Student: The target is a LuxR C-terminal-related transcriptional regulator from a Pseudomonadota bacterium: MPTETTQTHQGQGPNPGKELIENTTPNCRPNRHKPQAAASVKVTPREQEILSMVAKGQTSKMMGEHLGLSIRTIERHRANLLKKFSQKNSIALIQTALRHGLL

The starting binder is a nanobody, numbered sequentially along its chain: EVQLQESGGGLVQAGGSLRLSCAASGSISSAKLLGWYRQAPGKQREVVAVITKGGNTLYVDSVKGRFTISRDNAKNTVYLQMNSLKPEDTAVYYCNVQWYSGGYREEWGKGTLVTVSS

Folding the sequences together gives this model.
Amino acid sequence: MPTETTQTHQGQGPNPGKELIENTTPNCRPNRHKPQAAASVKVTPREQEILSMVAKGQTSKMMGEHLGLSIRTIERHRANLLKKFSQKNSIALIQTALRHGLL
Amino acid sequence: EVQLQESGGGLVQAGGSLRLSCAASGSISSAKLLGWYRQAPGKQREVVAVITKGGNTLYVDSVKGRFTISRDNAKNTVYLQMNSLKPEDTAVYYCNVQWYSGGYREEWGKGTLVTVSS
């Protein structure tokens, strides 16, 4: 049975289960945030907690008080999140997290 | 199709204040992220501040405590209050609105020039 008639597939994969995503390009074109790719980036529960607090605009001090962690430990988690998502700052991190459905 | 128009830019001395407005031609209430970006001469465009649909605000470090972003969904307008301006804030400022429901969409304004003299 023919099933390849669909269209309006932004990415380009005829693979329905595969087009979920590929990692992105270098960050030289910030206005190129294209499709909601099926992200392969996985976050731990602690990383998700930190990410949500970043999205609320909380400082590392406030996050440390909420989580019972030092400011230094929070800043290390934030730096690791930036590296994991290949982003330069918290706003870019939040934009990418929105695209991956994490926020 | 929503169009964005910035206003409120101009020439101001260091230490002064300006308020930028970004008027949208249609509803922005469903937008997930609204923000202000700037591009200084010879530099790449960079984010300055964003506000989420839930009202949370985030700022780059260089403007924290000096700039305040806000939104008025009833007026379809986003604001940037800029206080304690420095010459380093000289740039063209752009408004941006992003939607994520139903696929990613974004709109940019035309920009408004802010010049901060020493």

Where do they meet?

Tutor: Mainly on the target's helices. Binder Val47, Val50 and Leu58 gather around target Ile91. Binder Leu33 packs against target Gln95, to which framework Tyr37 hydrogen-bonds. Asn56 in CDR2 rests on target Lys56, and Tyr100 in CDR3 lies across target Leu98 and Arg99. All structures and outcomes here are computed predictions, with no binding measurements behind them.

Student: Does a candidate with Thr52→Leu, Gly102→Gln and Glu106→Gln bind more strongly or more weakly?

Tutor: More strongly, by prediction, so it becomes the parent sequence, the best so far and the base for further mutations. In CDR2, Thr52 only grazes target Ala55, whereas Leu52 packs against Ala55 and Ile94 in a different pose. Neither CDR3 position makes steady contact before or after. Covering that hydrophobic patch plausibly helps, but no mutation is isolated.

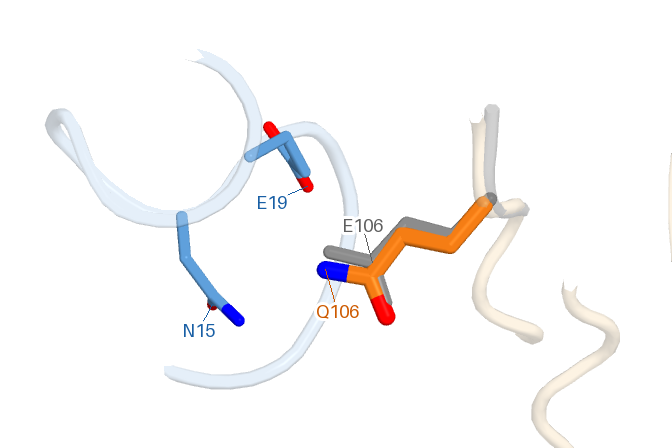
Glu106→Gln near target Asn15 and Glu19, with the old binder laid onto the new pose, the old side chain gray, the new one orange and target residues blue. In every panel, a dashed line is a polar contact in that particular model; some don't hold up in repeat predictions, and the text doesn't count them.

Student: My colleague thinks Leu52→Asn, Lys53→Ser and Gln106→Glu together weaken binding. Is that so?

Tutor: Yes, predicted binding is far weaker, with no reliable pose. Polar asparagine may suit target Ala55 and Ile94 poorly. Binder Lys53 and Gln106 have no steady contacts to lose, though both mutations shift the charge in the negative direction.

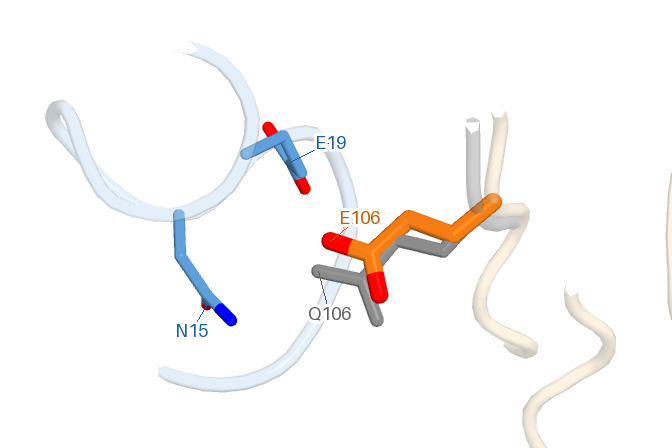
Gln106→Glu near target Asn15 and Glu19, overlaid on the parent's pose.

Student: What is expected of Leu33→Phe, Tyr100→Lys and Tyr104→Asp?

Tutor: Likely severe impairment, and the placement becomes uncertain. In the parent sequence, CDR1's Leu33 meets target Gln95, Tyr100 covers Leu98 and Arg99, and CDR3's Tyr104 also leans on Arg99. Trading both rings for charges may remove useful packing, though the bulkier Phe33 could share the blame.

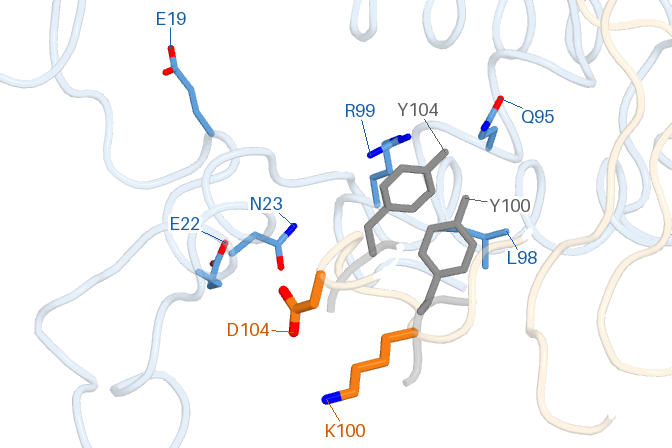
Tyr104→Asp and Tyr100→Lys with target Gln95, Leu98 and Arg99.

Student: With Asn56→Tyr, does the binder hold on as well as before?

Tutor: No, it is predicted to hold far less well. Either side chain packs against target Lys56. The pose shifts, and binder Arg45 and Trp108 even gain contact with target Pro14, so the contacts leave the drop unexplained.

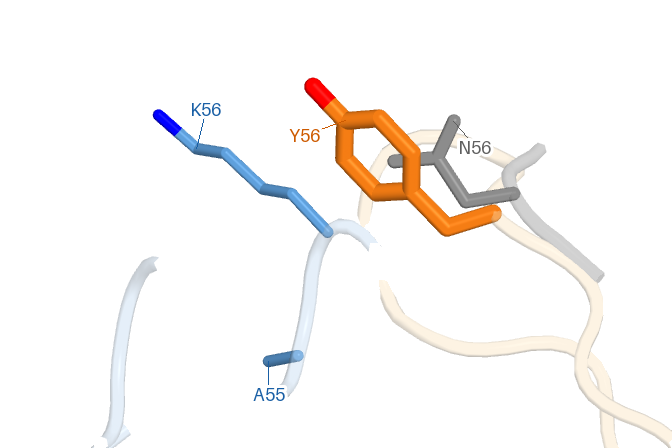
Asn56→Tyr beside target Ala55 and Lys56, with the old binder laid onto the new pose.

Student: Where does Tyr100→Ala with Tyr104→Gln land relative to the parent sequence?

Tutor: Far below it in predicted binding, without a dependable pose. Alanine is short and glutamine polar, so presumably they cannot replace the broad ring faces lying against target Leu98 and Arg99.

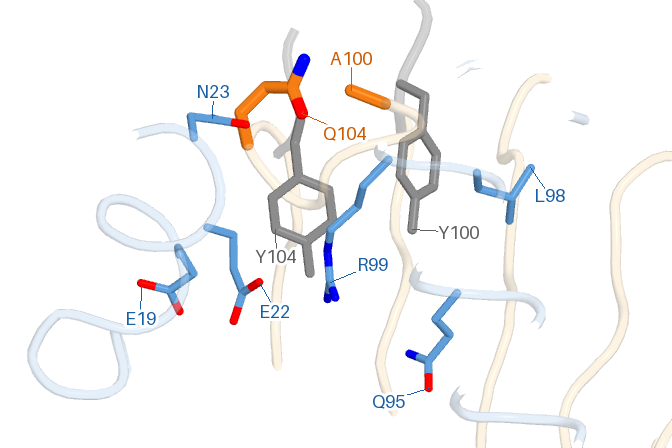
Tyr104→Gln and Tyr100→Ala near target Leu98 and Arg99, overlaid on the parent's pose.

Student: Is binding stronger or weaker with Tyr100→Arg alone?

Tutor: Weaker, in the model. The pose changes, and binder Arg100 keeps target Leu98 but loses Arg99. A ring can lie against an arginine, whereas another positive charge may be repelled.

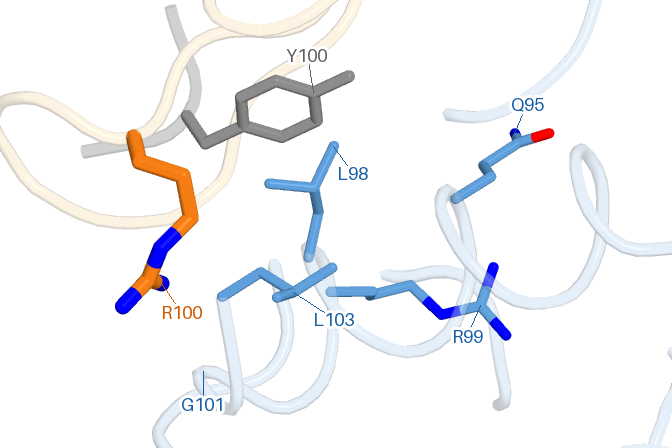
Tyr100→Arg with target Gln95, Leu98 and Arg99.

Student: My colleague expects Leu52→Ile to bind more poorly. Do you agree?

Tutor: Yes, the prediction is poorer binding. Ile52 still touches target Ala55 and Ile94, in a shifted pose. Isoleucine branches closer to the backbone and may fit less comfortably, but the contacts alone show no cause.

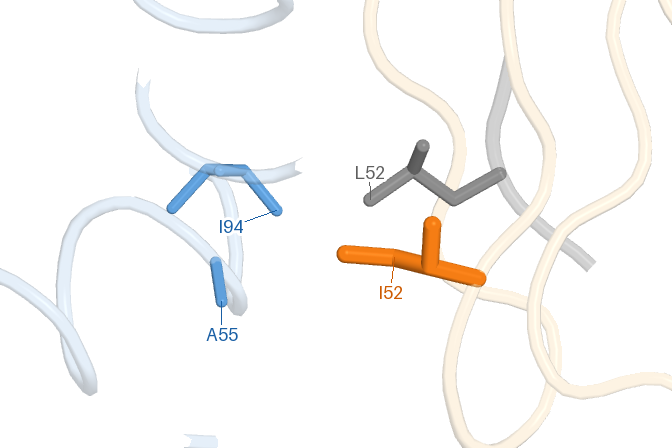
Leu52→Ile against target Ala55 and Ile94.

Student: What is the outlook for Leu58→Phe, Tyr100→Arg and Gln106→Glu?

Tutor: Binding is likely much impaired. In a different pose, Phe58 in CDR2 extends beyond target Ile91 to Ala55, Gly57 and Ile94. Arg100 keeps target Leu98, gives up Arg99, touches Gly101 and hydrogen-bonds to the backbone of Leu103. Binder Glu106 just brushes target Arg99. Added contacts need not mean a better fit, and Arg100 is already unfavorable alone.

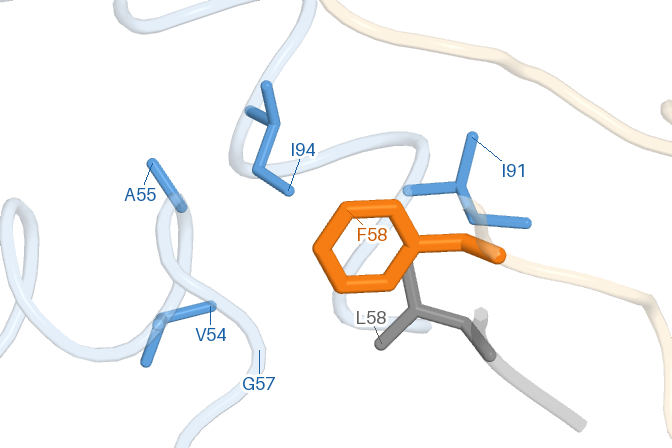
Leu58→Phe among target Val54, Ala55, Gly57, Ile91 and Ile94.

Student: Does Asn56→Tyr with Tyr104→Phe keep its grip?

Tutor: Yes, about as well by prediction, and the parent sequence stays. The pose shifts, but binder position 56 still meets target Lys56, and position 104 still meets Arg99. Since Asn56→Tyr alone fares so badly, removing the hydroxyl at 104 appears to compensate, for reasons the contacts do not reveal.

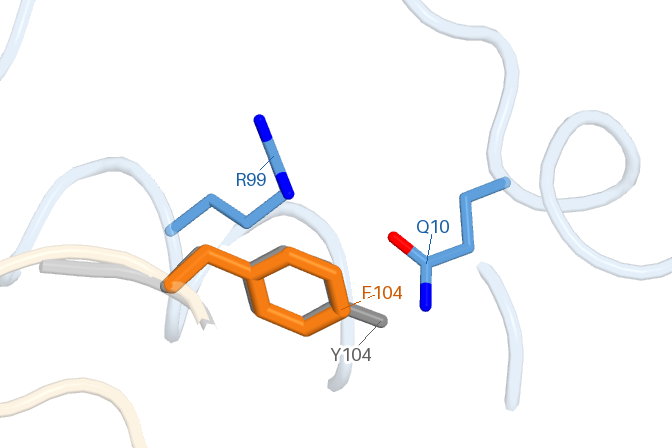
Tyr104→Phe with target Gln10 and Arg99, the old binder laid onto the new pose.

Student: Where do Asn56→Asp and Tyr100→Trp put the binder?

Tutor: Far below the parent sequence in the prediction, with no trustworthy pose. Aspartate might seem to complement target Lys56, and tryptophan keeps a ring for Leu98 and Arg99. The new charge or the extra bulk could be responsible, and this pair cannot distinguish them.

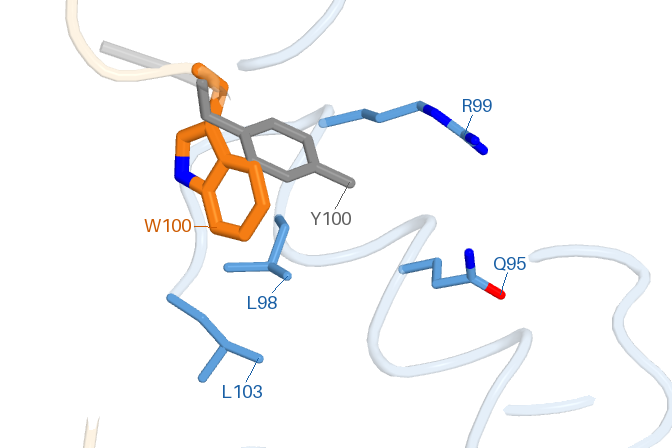
Tyr100→Trp near target Gln95, Leu98, Arg99 and Leu103, overlaid on the parent's pose.

Student: Stronger or weaker for Tyr104→Pro?

Tutor: Predicted weaker. Binder Tyr104 packs against target Arg99, while proline, in a different pose, only skims target Asn31. It removes the aromatic face and restricts the backbone, which may reshape CDR3.

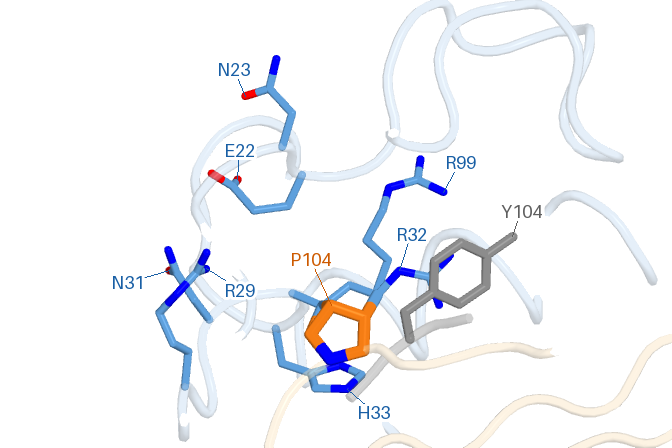
Tyr104→Pro with target Asn31 and Arg99 among the surrounding residues.

Student: My colleague suspects Gln106→His costs affinity. Does it?

Tutor: No, computed binding is comparable, and the parent sequence is kept. The pose shifts, but neither side chain touches the target steadily, which may explain the tolerance.

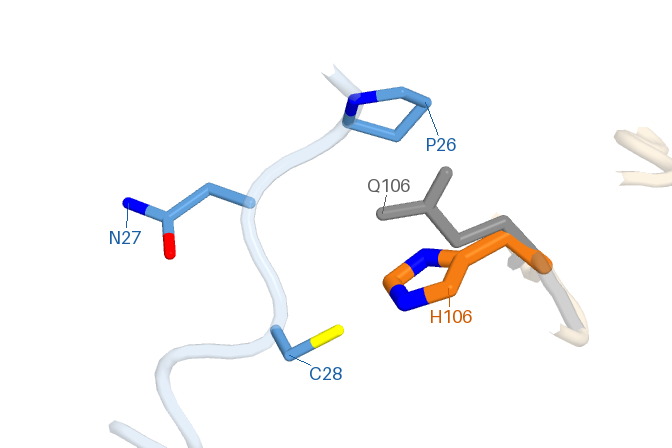
Gln106→His near target Pro26, Asn27 and Cys28, with the old binder laid onto the new pose.

Student: What should I expect from Gly54→Glu with Tyr104→Phe?

Tutor: Likely improved binding, and this becomes the parent sequence. Position 54 in CDR2 makes no steady contact either way, and Phe104 keeps the packing on target Arg99. As the pose shifts, binder Lys32 reaches target Leu98 and binder Asn56 hydrogen-bonds to the backbone of Ala55, while binder Leu52 leaves Ile94. The earlier compensation hints at Phe104, but neither mutation is isolated here.

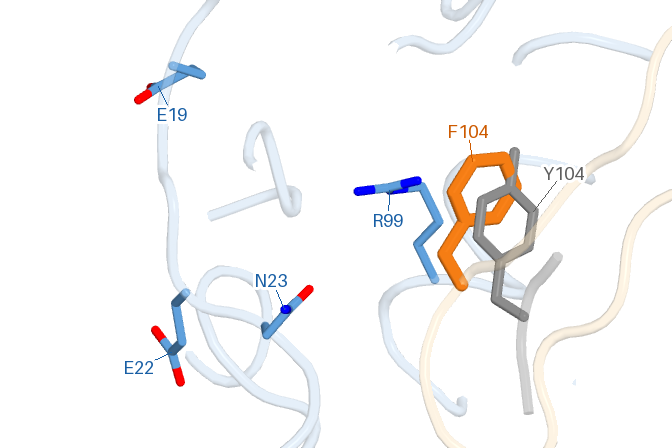
Tyr104→Phe with target Glu19, Glu22, Asn23 and Arg99.

Student: Does the binder hold on as well with Lys32→Phe and Leu58→Phe?

Tutor: No, its predicted hold is far poorer, and no convincing pose emerges. In the parent sequence, Lys32 in CDR1 lies against target Leu98, and Leu58 against target Val54 and Ile91. Rigid rings may crowd these spots, though Phe58 again comes with another mutation.

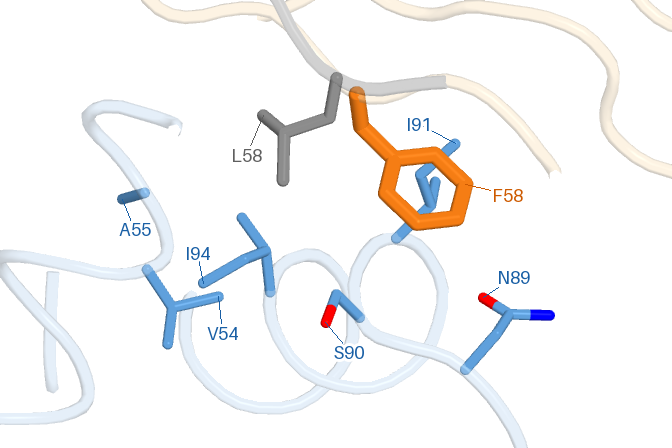
Leu58→Phe near target Val54, Ile91 and Ile94, overlaid on the parent's pose.

Student: Where does Leu52→Trp with Tyr100→Leu stand?

Tutor: Far below the parent sequence in modelled binding, with its placement unresolved. Tryptophan may be too large where Leu52 meets target Ala55, and leucine lacks the flat face that Tyr100 offers target Leu98 and Arg99. Either could matter.

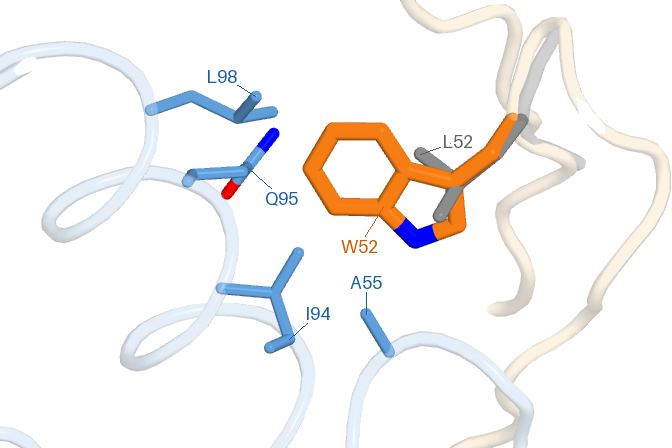
Leu52→Trp near target Ala55, Ile94, Gln95 and Leu98, overlaid on the parent's pose.

Student: Is the candidate with Tyr100→Arg, Phe104→Tyr and Gln106→Glu stronger or weaker?

Tutor: Much weaker, as predicted. In a different pose, binder position 106 trades a glancing touch on target Thr8 for a salt bridge with Arg99, and Tyr104 still packs on that arginine. Arg100, however, retains only target Leu98. The salt bridge does not rescue the combination.

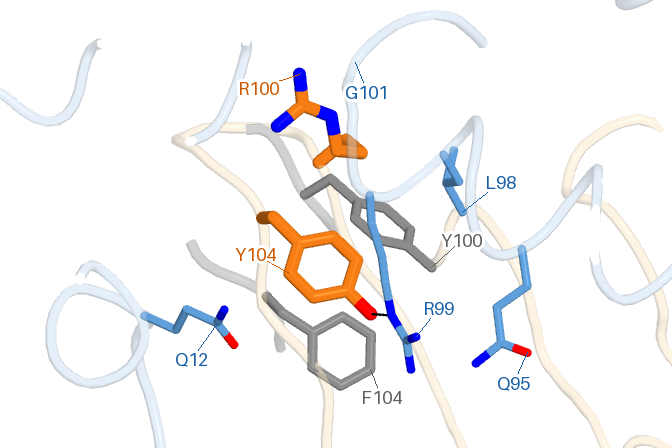
Tyr100→Arg and Phe104→Tyr with target Gln95, Leu98 and Arg99.

Student: My colleague thinks Tyr100→Arg alone weakens this parent sequence. Is that true?

Tutor: Yes, predicted binding falls sharply. Arg100 again keeps target Leu98 without Arg99, and the shifted pose parts binder Leu33 from target Gln95. This mutation suffices for a large drop, so the previous candidate says little about its other mutations.

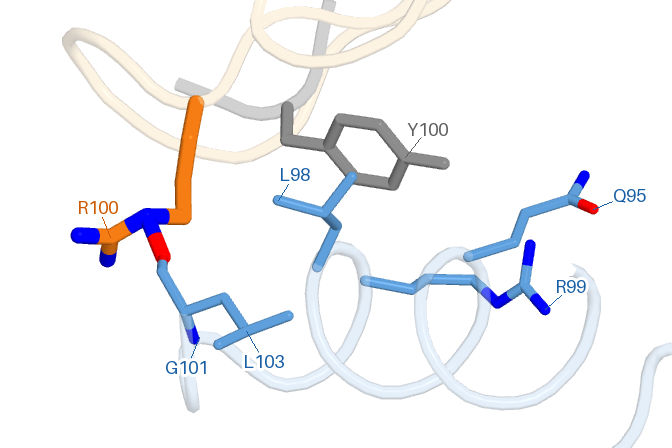
Tyr100→Arg with target Leu98, Arg99, Gly101 and Leu103.

Student: What is the expected outcome of Leu58→Val?

Tutor: Likely improved binding, making it the new parent sequence. Binder Leu58 touches target Val54 and Ile91, whereas valine sits against Ile91 and Ile94. The pose shifts, giving up binder Leu33's contact with target Gln95 and binder Asn56's hydrogen bond to the Ala55 backbone. The shorter side chain may nestle better against the isoleucines.

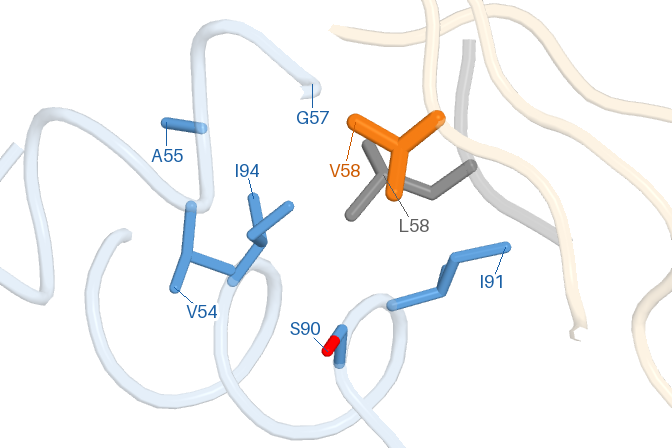
Leu58→Val among target Val54, Ile91 and Ile94.

Student: Which design is best overall?

Tutor: That one, predicted to bind far better than the start, with a confidently modelled interface. It carries Thr52→Leu, Gly54→Glu, Leu58→Val, Gly102→Gln, Tyr104→Phe and Glu106→Gln: EVQLQESGGGLVQAGGSLRLSCAASGSISSAKLLGWYRQAPGKQREVVAVILKEGNTVYVDSVKGRFTISRDNAKNTVYLQMNSLKPEDTAVYYCNVQWYSQGFRQEWGKGTLVTVSS

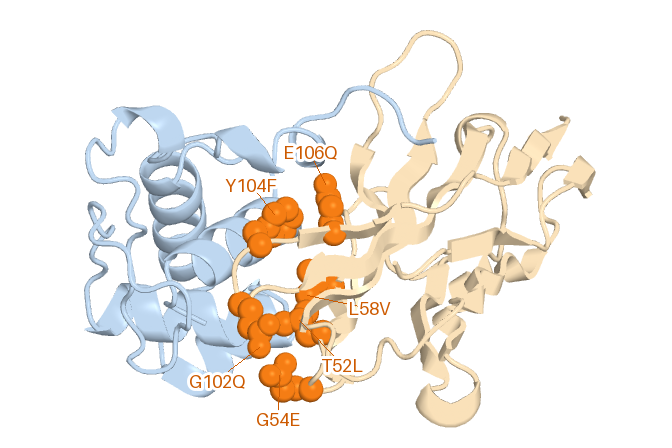
The whole final complex, with the target pale blue, the binder pale orange and side chains that differ from the start as orange spheres.

Student: So what does this target want from a binder?

Tutor: The predictions favor compact hydrophobic side chains around target Ile91, supplied by binder Val47, Val50 and Val58, with Val58 also reaching Ile94. They favor tyrosine at binder position 100 across target Leu98 and Arg99, since every candidate replacing it fares worse, though only arginine is tried alone.

The best design also keeps binder Tyr37's hydrogen bond to target Gln95, Asn56 against target Lys56, and Lys32 against target Leu98. At the edge, binder Arg45, Tyr94 and Trp108 meet target Pro2, with Arg45 also touching Thr3, and binder Gln106 meets target Gln10. Leucine at binder position 52 and an aromatic ring at 104 are favored along the way, although neither is among the final pose's main contacts.

The mutations to avoid, on these predictions, are arginine at 100, proline at 104, isoleucine at 52 and tyrosine at 56 on its own. Large rings at 52 or 58 look unfavorable too, but appear only in combinations. Here, side-chain fit seems to matter more than simply adding contacts.